Scientist: Our target is a bacterial KaiB domain-containing protein: MTSIRKQRSKNLKPPSPQTAANYKLRLYIAGTTPRSTRSVLNIRSICQQFLLGRYDLEIVDIYQQPSLAREHQIIAAPTLIKEFPLPLRTLVGDFSDRERVLSGLGLIHNTI

The starting minibinder has 63 residues: SNYPNIKFYLPYNPEIMLRFFMELYKLGLRELIEAYLKDMKKKTKDKKIKKVYEEALKLIKAQ

Where do they meet?

Colleague: The structures are models, so every binding effect is computed rather than measured. The binder's first strand pairs with the target strand carrying L57 and I59. Its first two helices and their connecting loop cover target T32 and the helical face bearing T37, V40, L41 and R44.

Scientist: Does the binder substitution L32M hurt binding?

Colleague: Yes, it hurts predicted binding. Binder L32, in the second helix, rests against target R44, and with methionine the candidate has no reliable pose. Branched leucine may fit these surroundings better than a flexible chain.

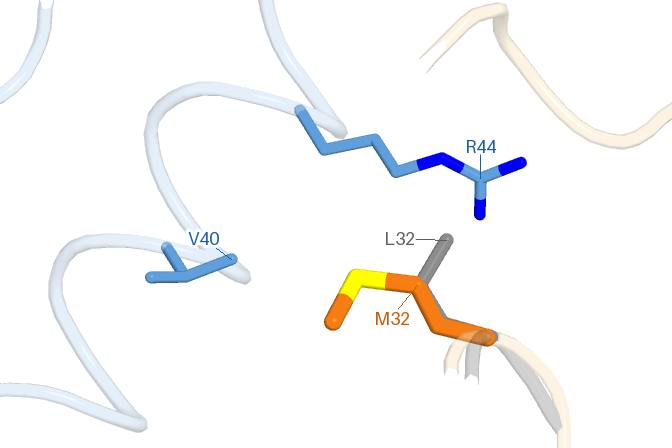
L32M overlaid on the earlier pose near target V40 and R44, with the old side chain gray, the new one orange and target residues blue. These views use one predicted model apiece and draw its polar contacts as dashes; the text goes by what most predictions agree on, which may be fewer bonds.

Scientist: Your verdict on F20P: tighter, looser or the same?

Colleague: Looser, as modelled. Binder F20 lies against target I29 and T32, and with proline the docking becomes uncertain. Proline lacks a backbone amide hydrogen, so it may also distort the first helix.

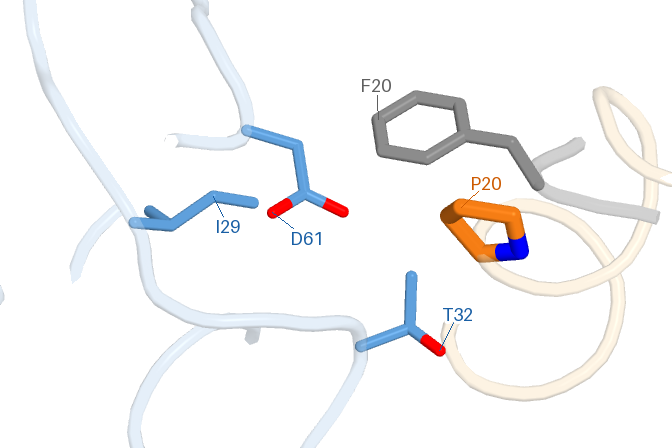
F20P overlaid on the earlier pose, with target I29, T32 and D61.

Scientist: Does L32Y hurt or help?

Colleague: It is predicted to hurt. Leucine's contact with target R44 gives way to an uncertain placement. Tyrosine's larger, rigid ring may be hard to accommodate.

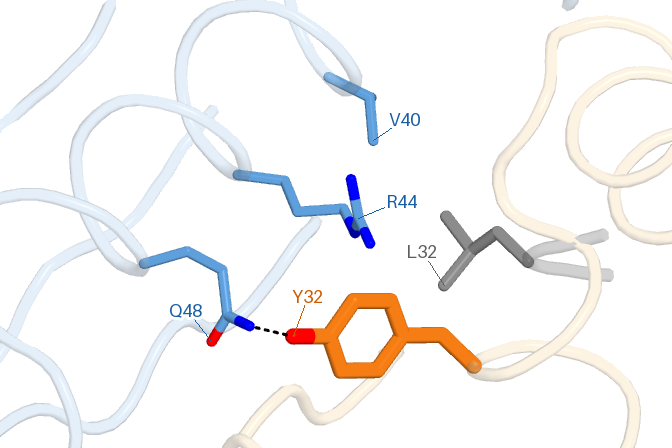
L32Y beside target V40, R44 and Q48.

Scientist: Does F20G hurt binding?

Colleague: Yes, in the prediction. Glycine removes the ring covering target I29 and T32, and no dependable pose emerges. It probably loosens the helix too. The starting sequence remains the working design.

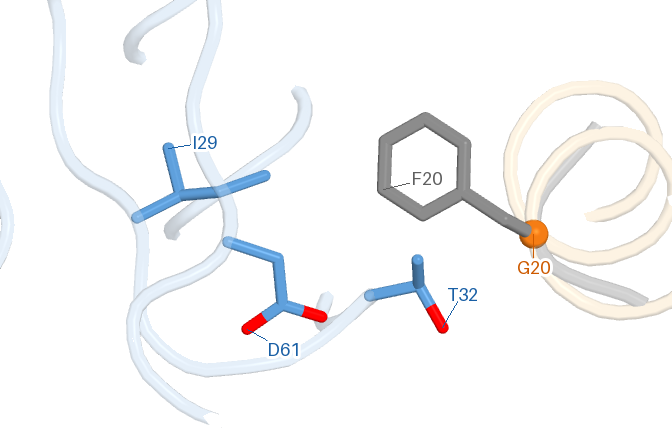
F20G overlaid on the earlier pose, with target I29, T32 and D61.

Scientist: L27A, L32M and A35G together: tighter, looser or the same?

Colleague: Predicted to be far tighter, so this becomes the working design. In the binder's first helix, L27 leans on target T32 and T33, whereas A27 only grazes T32 and T37. Binder M32 reaches target V40 as well as R44, while binder F20 loses target I29. Position 35 makes no lasting contact either way. Since L32M alone fares worse, its companions may let the helices settle differently, but no single substitution can take the credit.

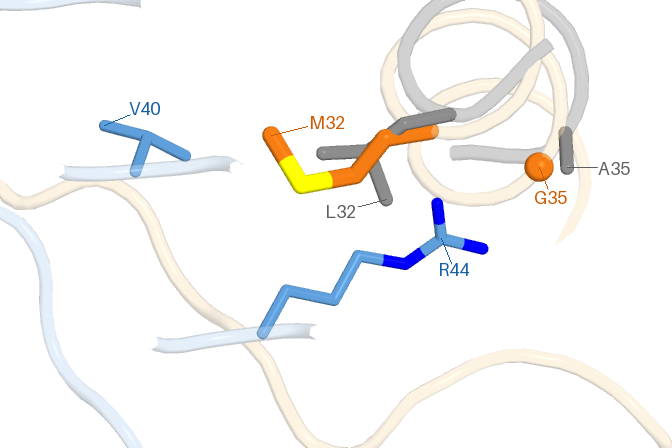
L32M and A35G with target V40 and R44.

Scientist: Say whether D39R hurts or helps.

Colleague: It helps predicted binding and is carried forward. Neither residue at this second-helix position steadily touches the target, so contacts don't explain the gain. Reversing the charge might alter longer-range electrostatics.

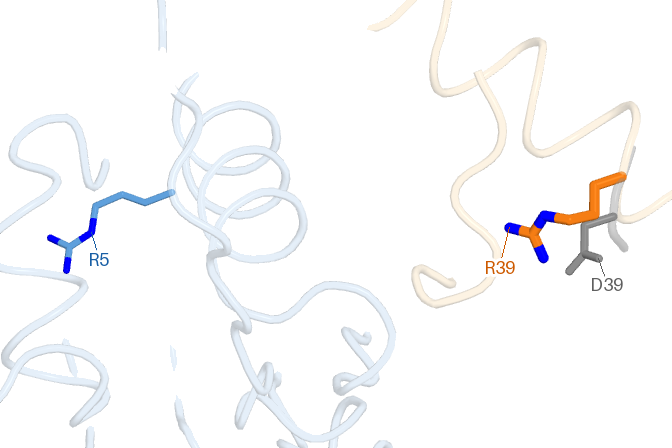
D39R with target R5.

Scientist: Does E31L hurt binding?

Colleague: Yes, computed binding is far worse. This second-helix position also has no persistent target contact before or after. Perhaps glutamate supports the binder's own fold in a way that greasy leucine cannot.

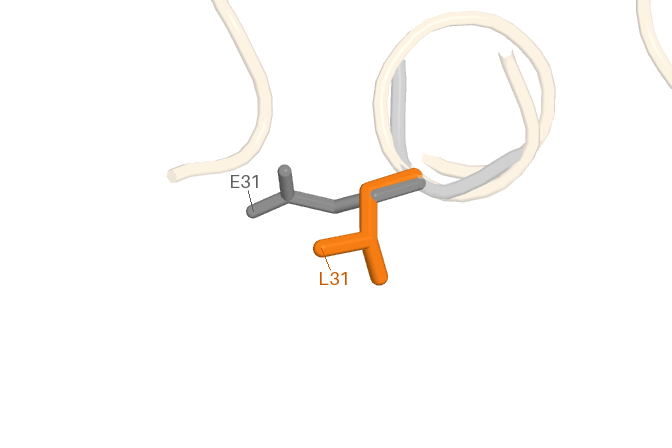
E31L with the old binder overlaid on the new pose and no target residue close enough to draw.

Scientist: What is the verdict on F8Y?

Colleague: Much looser, by prediction. F8, on the binder's strand, sits against target I59, and the tyrosine candidate cannot be placed reliably. The added hydroxyl may be costly to bury against a nonpolar surface.

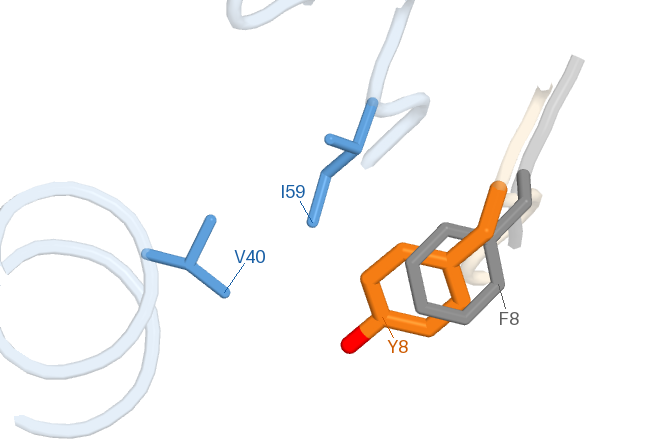
F8Y near target V40 and I59.

Scientist: Would F20R hurt or help?

Colleague: Neither, in the models, so F20 stays. Phenylalanine here touches target T32 and D61, while arginine meets G31 and forms a salt bridge with D61. Elsewhere, binder Y9 gains a backbone hydrogen bond to target D61, but contacts with target Q64 and T37 are lost. These shifts may cancel. Unlike glycine or proline, arginine offers both reach and helix compatibility.

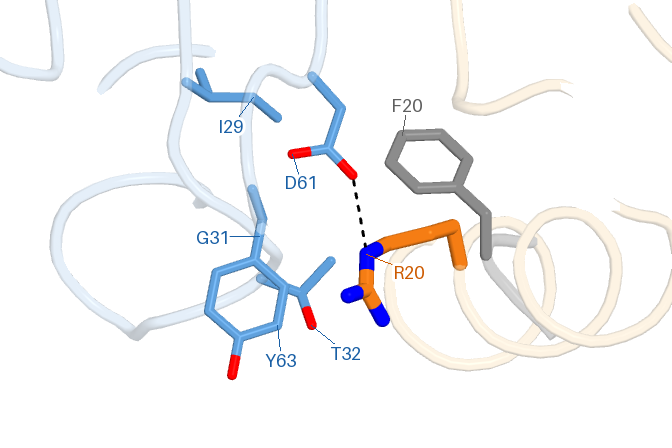
F20R among target I29, G31, T32, D61 and Y63.

Scientist: Is L24T harmful to binding?

Colleague: Yes, the predicted loss is large. Binder L24, in the first helix, presses on target T32, which threonine scarcely reaches, and binder I16 loses target Q64. A short, beta-branched residue probably fills the space poorly and suits the helix less.

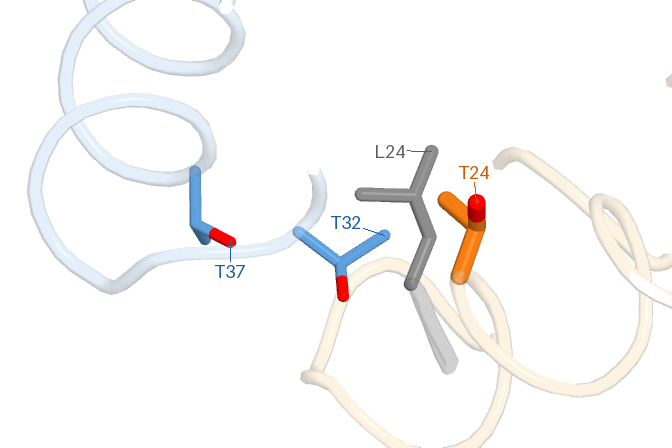
L24T beside target T32 and T37.

Scientist: Is Y9K tighter, looser or the same?

Colleague: Far tighter in the prediction, and it joins the working design. On the binder's strand, tyrosine contacts target E58, V60, Q65 and L68. Lysine keeps E58, V60 and the backbone hydrogen bond to I59, and adds another to D61. Binder F20 regains target I29 and binder L24 meets target T37, though packing on target Q64 fades. The slimmer side chain may let the strands pair further, and its positive charge plausibly suits E58.

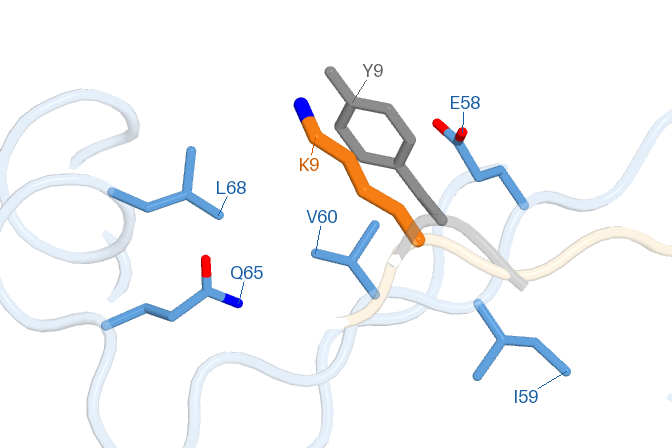
Y9K with target E58, I59, V60, Q65 and L68.

Scientist: Say whether K7R hurts or helps.

Colleague: Neither, as computed, so K7 stays. Both strand residues make backbone hydrogen bonds to target L57 and I59. Arginine adds a salt bridge with target E58 but approaches the target's positive R26, which may offset it.

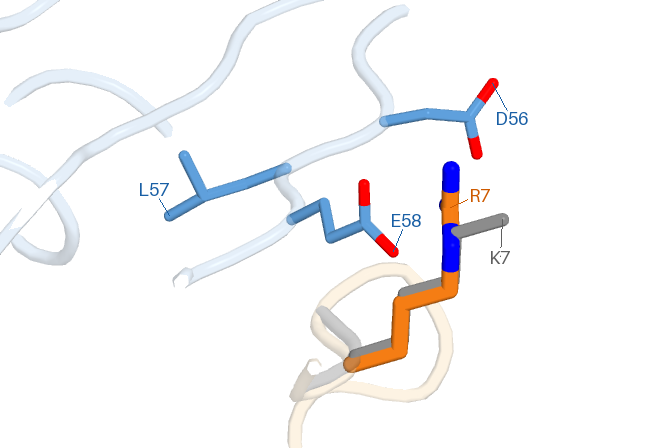
K7R beside target D56, L57 and E58.

Scientist: Do K7L, F20D and L24K together hurt binding?

Colleague: Yes, predicted binding falls sharply. In the working design, K7 touches target E58, F20 covers target I29, T32 and D61, and L24 meets target T37. This candidate has no trustworthy pose. Aspartate could repel D61, and lysine could bury a charge, but the effects cannot be separated.

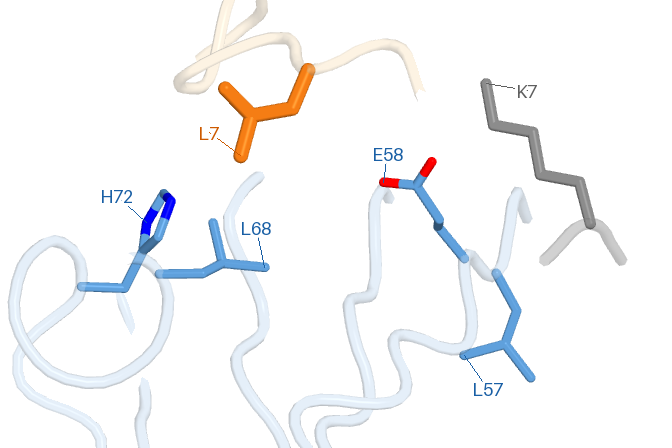
K7L overlaid on the earlier pose, with target L57, E58, L68 and H72.

Scientist: Your verdict on N5P, K9Y and I16A together?

Colleague: Much looser, as modelled. In the binder's loop, P5 still touches target Y55 but lacks asparagine's hydrogen bond to its backbone. Y9 recovers target Q65 and L68 while losing the backbone bond to D61. A16, in the first helix, only brushes target Q64, as isoleucine does. Binder Y3 also leaves target R44 and Q48. Fraying at both ends of the paired strand may explain the result.

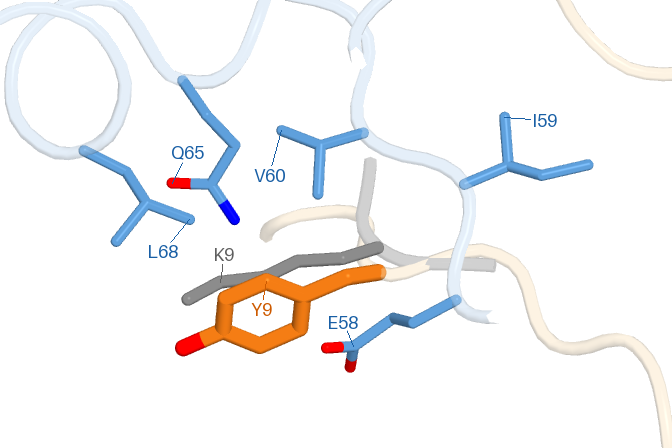
K9Y with target E58, I59, V60, Q65 and L68.

Scientist: Do N5P, K9R and I16S together hurt or help?

Colleague: They are predicted to hurt greatly. Binder R9 forms a salt bridge with target E58, though near target R26, and binder S16 hydrogen-bonds to target Q64. Yet the bonds to the backbones of target Y55 and D61 disappear again, and the new polar contacts apparently don't compensate.

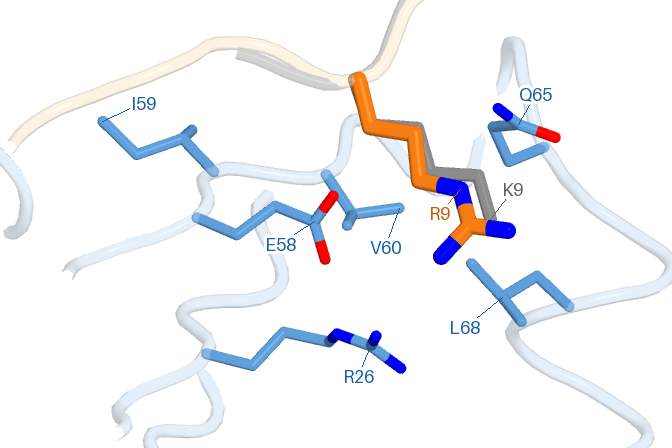
K9R with target R26, E58, I59, V60, Q65 and L68.

Scientist: Does K7H hurt binding?

Colleague: No, predicted binding is essentially unchanged, and K7 stays. Histidine keeps the backbone bonds to target L57 and I59 but loses E58, while binder L29 and M32 slip off target R44. As with arginine, the backbone seems to matter most here.

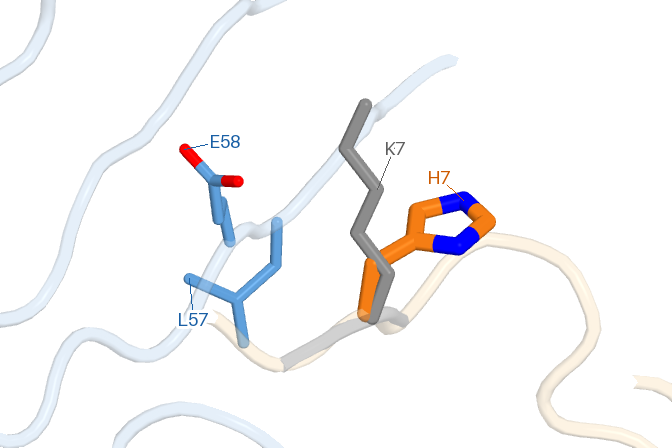
K7H beside target L57 and E58.

Scientist: Which design is best overall?

Colleague: The one carrying Y9K, L27A, L32M, A35G and D39R. It is predicted to bind far better than the start, with a confidently modelled interface: SNYPNIKFKLPYNPEIMLRFFMELYKAGLREMIEGYLKRMKKKTKDKKIKKVYEEALKLIKAQ

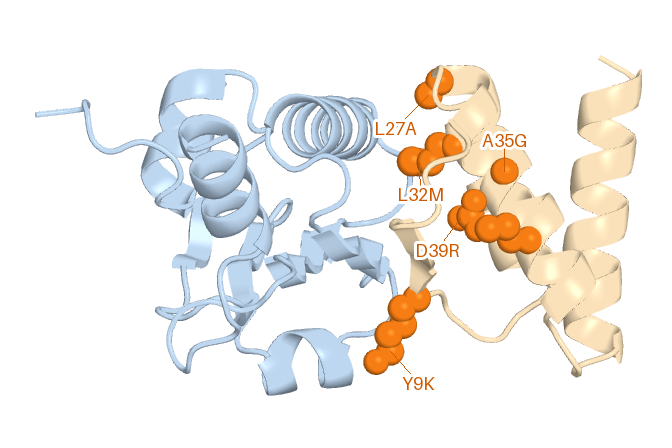
The final complex, with the target pale blue, the binder pale orange and side chains that differ from the start as orange spheres.

Scientist: So what does this target want from a binder?

Colleague: The predictions favor a strand paired with target L57, I59 and D61, preceded by binder N5 bonding to target Y55. Along it, they favor nonpolar I6 and F8 against target I59, and lysine over tyrosine at position 9, while position 7 accepts lysine, arginine or histidine.

On the binder's helices, they favor phenylalanine or arginine at 20 and leucine at 24, with the loop's L29 covering target V40, L41 and R44. M32 is favored in the company of A27 and G35, but not alone. Away from the interface, they prefer glutamate at 31 and arginine at 39. They disfavor tyrosine at 8 or 32, helix breakers at 20, threonine at 24, and combinations that sacrifice hydrogen bonds at the strand's ends.